# Nanobody substitutions against an Actinomycetes helix-turn-helix protein

The target was a helix-turn-helix domain-containing protein from Actinomycetes.

Target sequence: MSAIPLPQIGAVPVERGDAARNRVLLLDAAALLVAERGVDAVTMDAVACRAGVGKGTVFRRFGNRSGLMQALLDHTERELQQAFMFGPPPLGPGAPPIERLIAFGRARIAMVEVQGEVLRAAENAPEYRFGGPARALGIAHVIGLLRGAGVEGDLDLLASALLAPLEASLVLHQVRDLGMTTERLAAGWEDLARRVTRC

Starting nanobody, numbered sequentially: EVQLVESGGGLVQAGGSLRLFCAASGFLLKDANTAWLRQAPGKRREWVALISQDGIIIYADSVKDRFTISRDNAKNTVSLQMNSLKPEDTAIYFCARYDIDSPPLWGQGTQVTVSS

The two are predicted to dock like this:
């Protein structure tokens, strides 16, 4: 995997609302389990054990593993958004647009196991669709990077075209069925990004 | 010379509404990505709404359907209409220019307090 891991869940100061603190604590525990052992290690029991709470607390907060994984994806996407808007370079401001674009795709590839697990686990929850807020923010960000790199043309279509190979179902297929490493996918993304931004 | 100034904060009862304003000087908001962020006591600053240079509008899930961001190019302002306010919305609200090439430009912030 690239040197840019999923954004670390920031230090959460002691809060006055127990419900909000417990949610973040549980999602921090889940994110660490993914980082240490992969997405399959994330179970209601494992999260409870890691967070030092009873299983009933996890169940009441998230319902089931599908609800937990959806919340983890939402949390991970929000951390990525904070990172690419306001975090340190190269993902955040302070690096050339091309380097930020490369880092963006690497971060998206790193999220693929959580994304794939949500798609699989939420098959009976049809509310999630393309065009949600996270995708819209990603599109806006990529349009801005293309513009900053001096790319001309239909930037909306180009941004959509660049996001297509980062689609979770495709990336999962490449990794799981075709045996590609995430390093190979990240290198391919870098090559694509450099070709699109070259005049 | 280049700055953002927030206004419109205050104390409001839960369920009430407030409208925040962000006025820019030294640059045009229509040429920039603008975000509203908030920082609750003991928490890090988090974005809640964004309007891109191209007019794409995005909300955090916690404020979706309650907050509305808009831009007035003639007045060079961005506003945030906040409805159905909850005590959890209590925070200092900041306007920021979200830049591709440089760190964000921040305003000084305006306090919003929602009493239960």
């Amino acid at each position: 995997m690239s040197a840019i891991p999923l954004p670390q869940i920031g230090a959460v100061p002691v809060e006055r609302g127990d419900a909000a603190r417990n949610r973040v604590l549980l999602l921090d525990a889940a994110a660490l389990l993914v980082a240490e052992r992969g997405v399959d290690a994330v179970t209601m029991d494992a999260v409870a054990c890691r967070a030092g709470v009873g299983k009933g607390t996890v169940f009441r907060r998230f319902g089931n593993r599908s609800g937990l994984m959806q919340a983890l994806l939402d949390h991970t996407e929000r951390e990525l958004q904070q990172a690419f808007m306001f975090g340190p370079p190269p993902l955040g401001p302070g690096a050339p647009p091309i380097e930020r674009l490369i880092a963006f795709g690497r971060a998206r590839i790193a999220m693929v196991e959580v994304q794939g697990e949500v798609l699989r686990a939420a098959e009976n929850a049809p509310e999630y669709r393309f065009g949600g807020p996270a995708r819209a923010l990603g599109i806006a960000h990529v349009i801005g990077l293309l513009r900053g790199a001096g790319v001309e043309g239909d930037l909306d279509l180009l941004a959509s075209a660049l996001l297509a190979p980062l689609e979770a179902s495709l990336v999962l297929h490449q990794v799981r069925d075709l045996g590609m490493t995430t390093e190979r996918l990240a290198a391919g993304w870098e090559d694509l990004a450099r070709r699109v931004t070259r005049c | 010379e280049v700055q953002l100034v927030e206004s419109g904060g205050g104390l409001v009862q839960a369920g009430g509404s407030l409208r925040l304003f962000c006025a820019a000087s030294g640059f045009l908001l229509k040429d920039a990505n603008t975000a509203w962020l908030r920082q609750a006591p003991g928490k890090r600053r988090e974005w809640v709404a964004l309007i891109s240079q191209d007019g794409i509008i995005i909300y955090a899930d916690s404020v979706k359907d309650r907050f509305t961001i808009s831009r007035d190019n003639a007045k060079n302002t961005v506003s945030l209409q906040m409805n159905s306010l909850k005590p959890e919305d209590t925070a200092i609200y900041f306007c920021a220019r979200y830049d591709i090439d440089s760190p964000p430009l921040w305003g000084q912030g305006t306090q919003v307090t929602v009493s239960s």

Every structure here was predicted, and all binding outcomes were inferred from those models rather than measured.

## CDR2 and CDR3 along the target's helices

Candidate 1 combined Q53W in CDR2 with D99M in CDR3. Q53 had grazed target R147, and D99 had brushed target P93 and R100. The pair was predicted to be harmful. No reliable pose emerged, and such faint original contacts do not explain the loss.

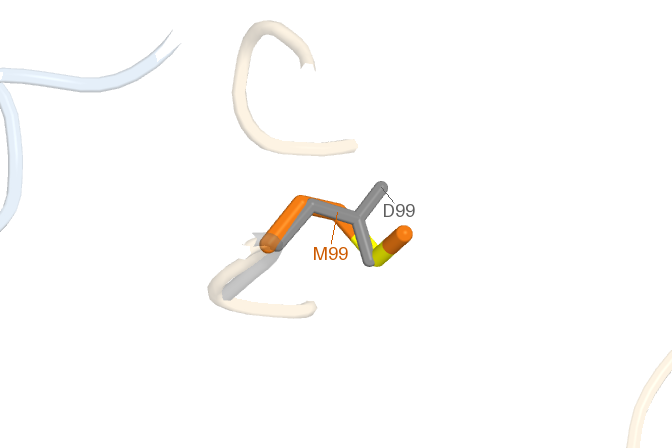
D99M, with no target residue close enough to draw; close-ups show old side chains gray, new ones orange and target residues blue. Here and below, any dashes link polar atoms that lie close in one sampled model; the text goes by what most predictions agree on, which may be fewer bonds.

Candidate 2 joined Q53W to D54Y and I58Y. D54 had formed a salt bridge with target R147, while I58 had rested on target P133, A136 and L137. This was expected to be a far weaker binder, and its placement was uncertain. Losing a charge pair while crowding three aromatics into CDR2 may have been responsible.

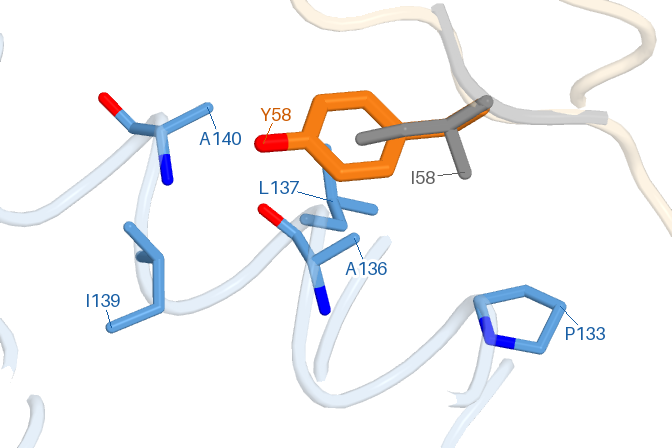
I58Y laid onto the parent pose, with target P133, A136, L137 and A140.

Candidate 3 carried L50V and D101Y. L50 had packed against target L137, and D101 had just reached target P97. The substitutions were predicted to destabilize the complex severely, leaving no dependable pose. Valine may have been too short to reach L137, or tyrosine too bulky for its site.

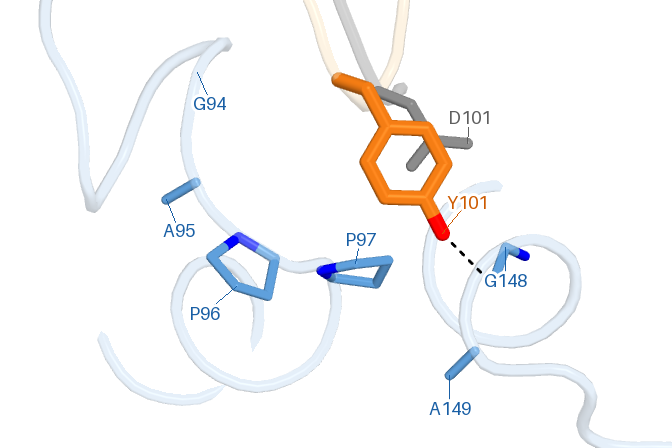
D101Y beside target P96, P97, G148 and A149.

In candidate 4, D54Q and P104E replaced the salt-bridge partner of target R147 and a proline lying against target F86 and P93. They were predicted to be very damaging. The new contacts could not be established, but glutamate is generally a poor match for two nonpolar rings.

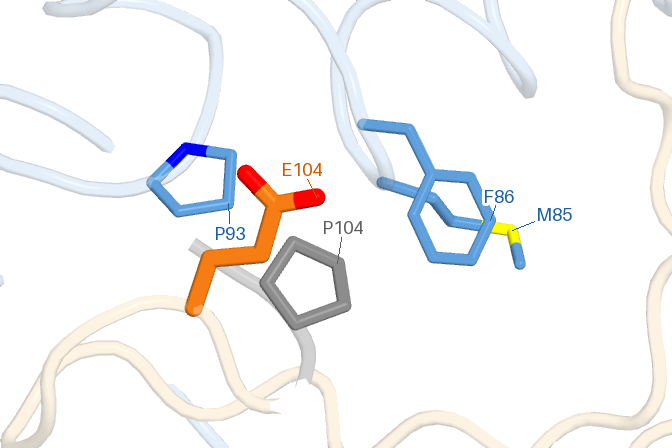
P104E with target M85, F86 and P93.

Candidate 5 introduced Y98G and I100P. Y98 had touched target M85 and hydrogen-bonded to H141; I100 had covered target G144 and L145 while its backbone bonded to target R100. A much weaker binder was expected, with no convincing pose. Glycine removes the side chain and proline restricts the backbone, so either could have distorted CDR3.

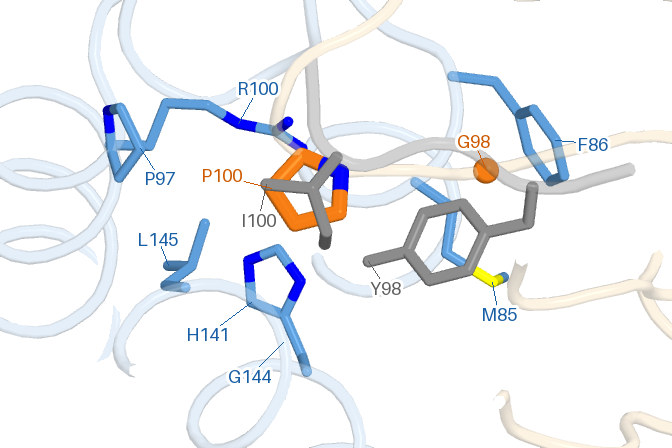
Y98G and I100P among target M85, R100, H141, G144 and L145.

Candidate 6 made Q53S, I56L and I100V. Q53 had skimmed target R147, I56 had lightly touched target A136, A140 and I143, and I100 had sat on target G144 and L145. The set was predicted to be helpful and became the parent sequence. The pose shifted: V100 kept isoleucine's contacts, L56 stayed peripheral, S53 had no lasting partner, and binder W47 lost its hydrogen bond to target Q81. These contacts offer no clear reason for the gain.

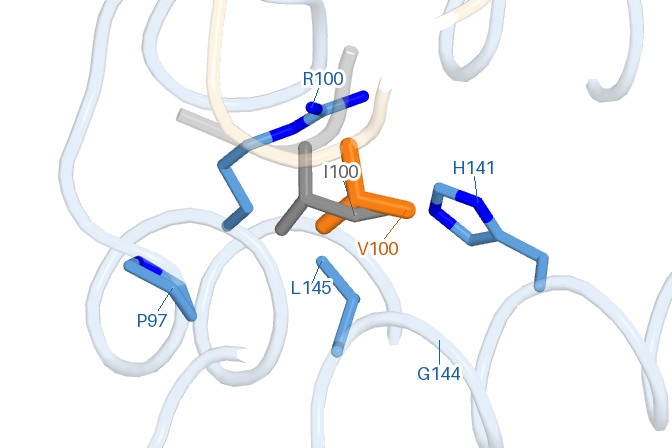
I100V with target P97, R100, G144 and L145.

Candidate 7 paired S52L with I58Q. S52 had made no consistent contact, and I58 now leaned on target L137. Predicted to stabilize the complex, both substitutions were carried forward. Q58 packed against target P133 and hydrogen-bonded to its backbone, L52 grazed target A140, and L56 settled onto target A136. Glutamine's amide offers a bond that isoleucine cannot make, which may have helped, although neither substitution was tested alone.

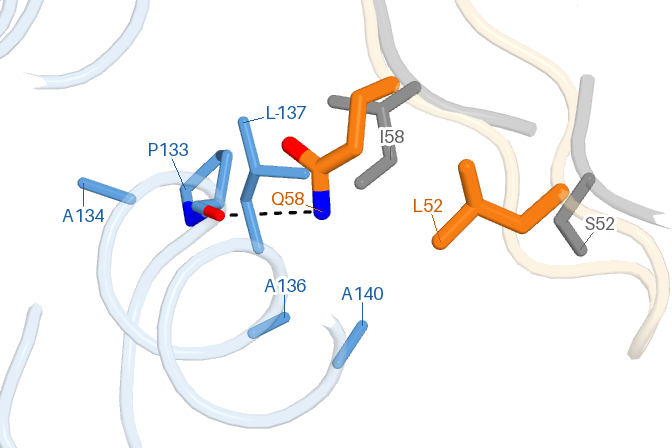
I58Q and S52L near target P133, A136, L137 and A140.

## The surface around target F86 and P97

Candidate 8 combined Y98S and D101Y. Y98 had contacted target M85, F86 and H141, whereas D101 had only brushed target P97 and G148. The combination was predicted to be strongly harmful. Y101 packed against P97 and G148 and bonded to the latter's backbone, but S98 scarcely reached M85, and binder V100 lost target L145. The new contacts apparently could not repay the lost hydrophobic packing.

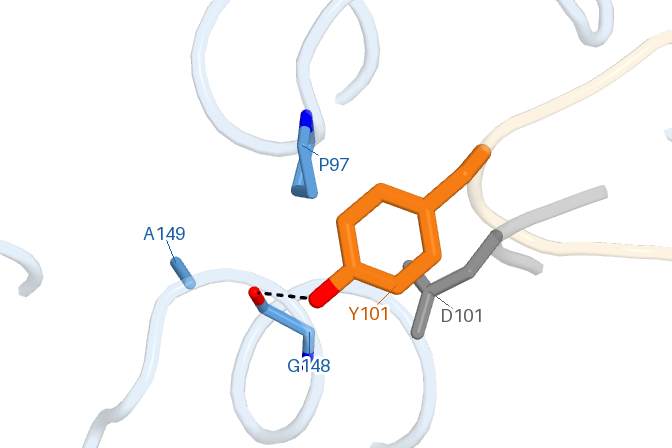
D101Y with target P97, G148 and A149.

Candidate 9 brought together L50M, D99L and S102W. L50 had bridged target M85 and L137, while D99 had grazed target P93 and R100, and S102 only P93. It was expected to be a far weaker binder. Without a trustworthy pose, the cause could not be assigned to any one of the three.

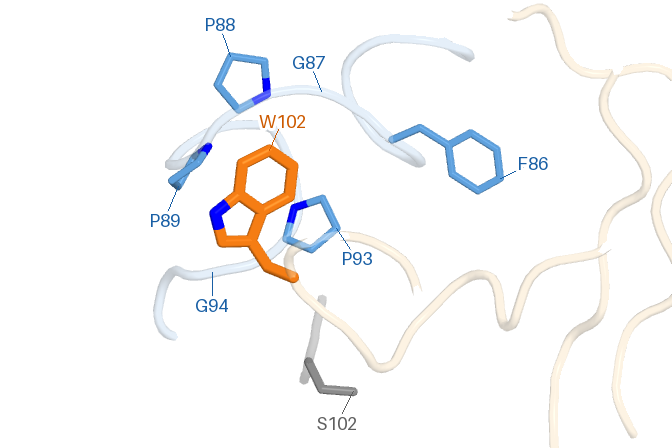
S102W laid onto the parent pose, near target F86, P89, P93 and G94.

Candidate 10 carried Y98M and D101L, replacing the tyrosine at target M85, F86 and H141 and the aspartate near target P97 and G148. The pair was predicted to be advantageous and entered the parent sequence. M98 lay against F86 without the H141 hydrogen bond, and L101 packed against P97. Binder R44 and W47 also gained packing with target Q82 and F86, respectively. Leucine probably suited the proline ring better than a carboxylate did, and flexible methionine may have let the framework settle closer.

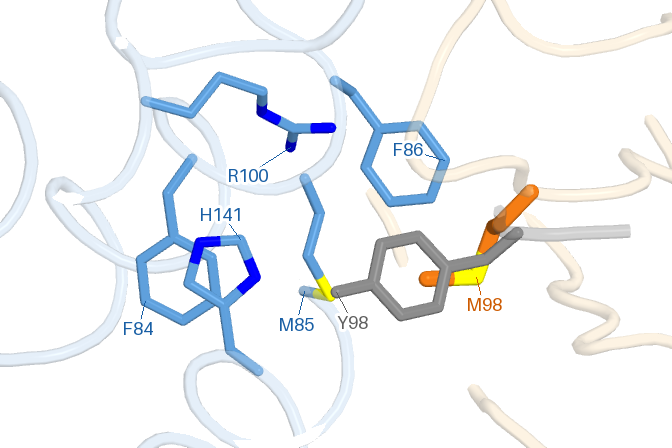
Y98M among target F84, M85, F86, R100 and H141.

Candidate 11 made Q58V and M98S, where Q58 had bonded to target P133 and M98 had met target F86. This was predicted to destabilize the complex. In a shifted pose, V58 only skimmed P133, S98 still touched F86, and binder D99 gained a backbone hydrogen bond to target R100. Binder R44 lost its packing against target Q82, and binder D61 its salt bridge to target R23. Those losses and the missing P133 bond plausibly outweighed the gain.

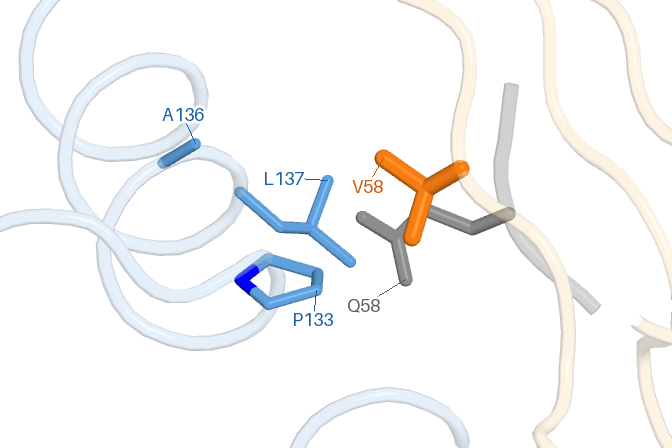
Q58V beside target P133, A136 and L137.

Candidate 12 introduced V100A, L101I and S102A. V100 had packed against target P97, G144 and L145, L101 had shared P97, and S102 had brushed target P93 and G94. The set was predicted to be tolerated, with no advantage, so the parent sequence stayed. A100 lost the packing but kept its backbone bond. I101 held P97 and added a backbone bond to target G94, while binder D99 gained one to target R100, perhaps compensating.

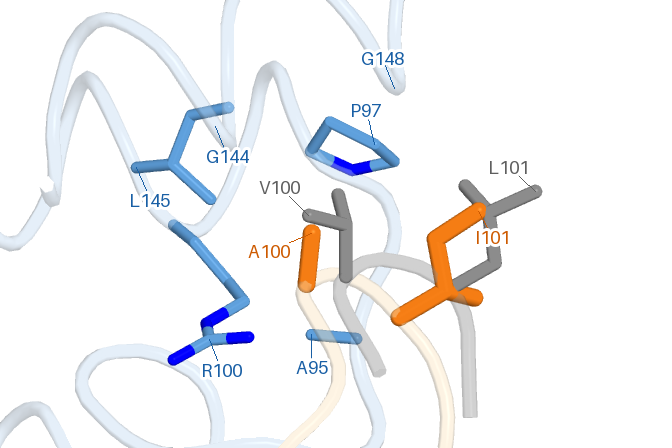
V100A and L101I with target P97, R100, G144 and L145.

In candidate 13, D99Q, L101Y and S102E replaced the leucine on target P97 and two residues loosely touching target P93. They were predicted to be highly damaging, and no credible pose was found. Tyrosine at 101 had again accompanied a large predicted loss, though never as the sole substitution.

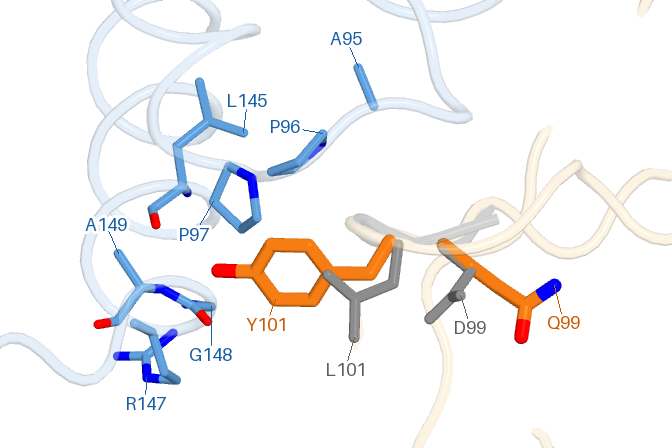
L101Y and D99Q laid onto the parent pose, near target P97, L145 and G148.

Candidate 14 applied M98S and L101D to the residues resting on target F86 and P97. A weaker binder was expected. S98 retained F86, but D101 only grazed target G94 and P97, and binder R44 lost its packing against target Q82. Reduced nonpolar contact was the likely cost. Candidate 8 differed from this sequence only in having Y101 and fared worse, suggesting that tyrosine suited the site even less than aspartate.

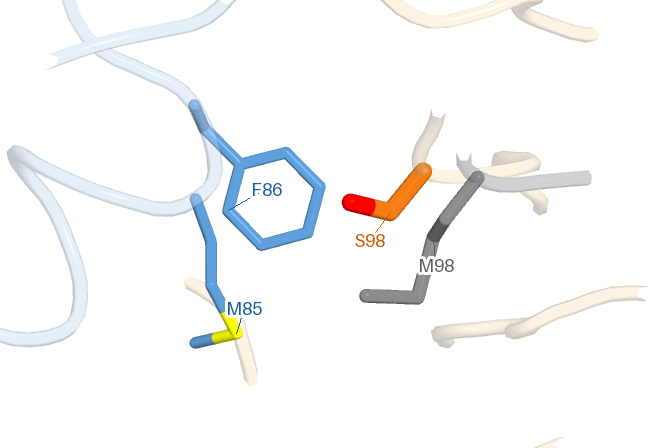
M98S next to target M85 and F86.

Candidate 15 combined A35F, M98F and S102F. A35 and M98 had both contacted target F86, while S102 had lain at the edge of target P93 and G94. The trio was predicted to destabilize the complex greatly. Its pose was unresolved, but two added rings may have overfilled the space around F86.

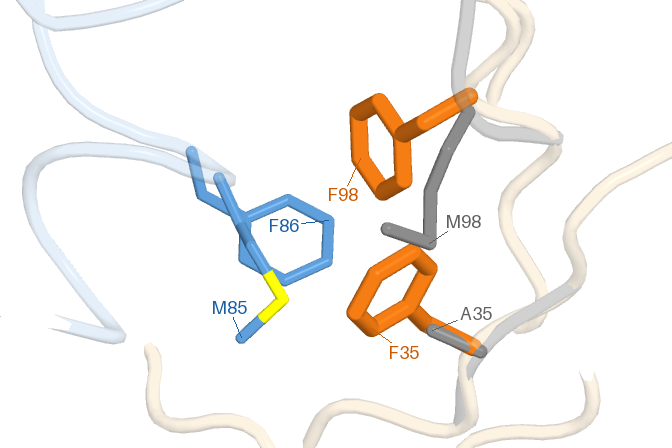
M98F and A35F laid onto the parent pose, with target M85 and F86.

Candidate 16 carried L50T and L101V. L50 had covered target M85 and L137, and L101 had covered target P97. This was expected to be a much weaker binder and could not be placed reliably. Both replacements are shorter and beta-branched, so they may have fallen short of those surfaces. Every candidate that replaced L50 fared badly, although each had other substitutions too.

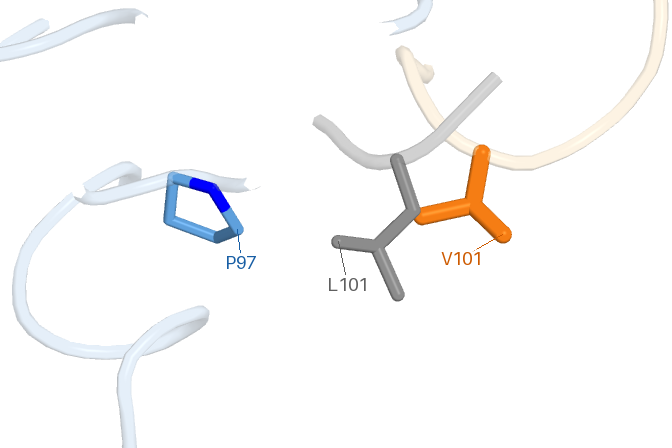
L101V laid onto the parent pose, beside target P97.

## The rim near target P93 and A136

Candidate 17 paired T34S with S102E. T34 had lacked a regular partner, and S102 had lightly touched target P93 and G94. The pair was predicted to be harmless but no improvement, and was not kept. S34 made no stable contact and E102 merely brushed P93, probably leaving its charge in solvent. That tolerance points toward D99Q or L101Y as the trouble in candidate 13.

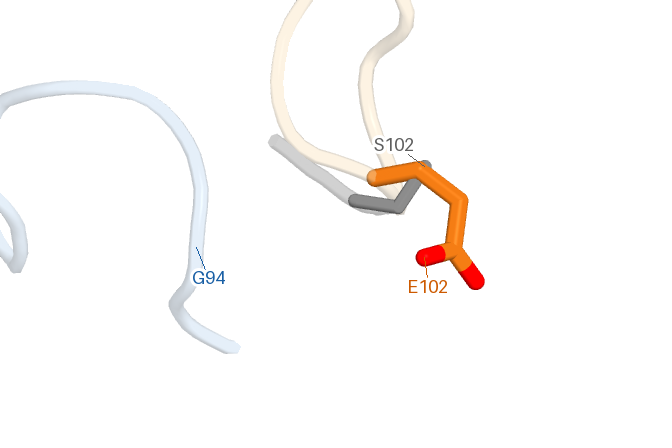
S102E near target G94.

Candidate 18 made L56M and P103L. L56 had rested on target A136, and P103 had grazed target P93. The effect was predicted to be neutral, leaving the parent sequence unchanged. M56 reached target L137 as well as A136, and L103 packed against P93, but binder A35 and P104 lost their packing against target F86. Gains at the rim seem to have balanced losses at the center.

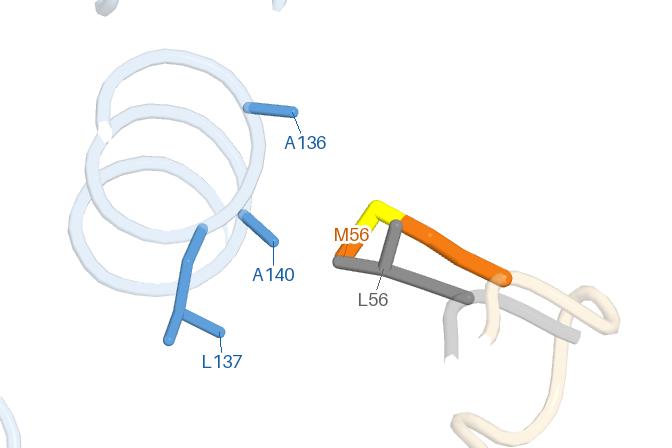
L56M with target A136, L137 and A140.

## The whole interface

The best design was candidate 10, carrying S52L, Q53S, I56L, I58Q, Y98M, I100V and D101L. It was expected to be a far stronger binder than the starting nanobody, and its interface was predicted with confidence.

Final sequence: EVQLVESGGGLVQAGGSLRLFCAASGFLLKDANTAWLRQAPGKRREWVALILSDGLIQYADSVKDRFTISRDNAKNTVSLQMNSLKPEDTAIYFCARMDVLSPPLWGQGTQVTVSS

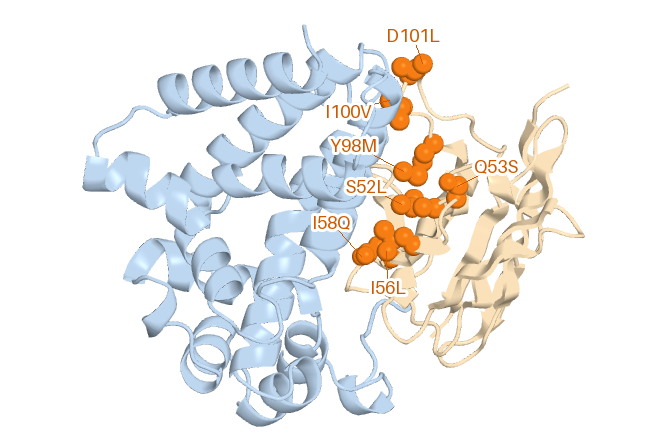
The final complex, with the target pale blue, the binder pale orange and side chains that differ from the start as orange spheres.

The predictions favored a nonpolar cradle for target M85 and F86, built from binder A35, L37, W47, L50, M98, P104 and W106. Beside it, binder R44, E46 and D61 formed salt bridges with target E79, R78 and R23, respectively, though these framework positions were never varied. In the binder's loops, the favored combination was leucine at 50, a hydrogen-bonding glutamine at 58 for target P133, flexible methionine at 98, a small or medium aliphatic residue at 100 with its backbone bond intact, and leucine or isoleucine at 101 for target P97.

Because substitutions always came in groups, the cautions are inferences. The predictions disfavored replacing binder L50 or D54, very small residues at 98, proline at 100, tyrosine at 101, glutamate at 104, and extra aromatic bulk in CDR2 or around target F86.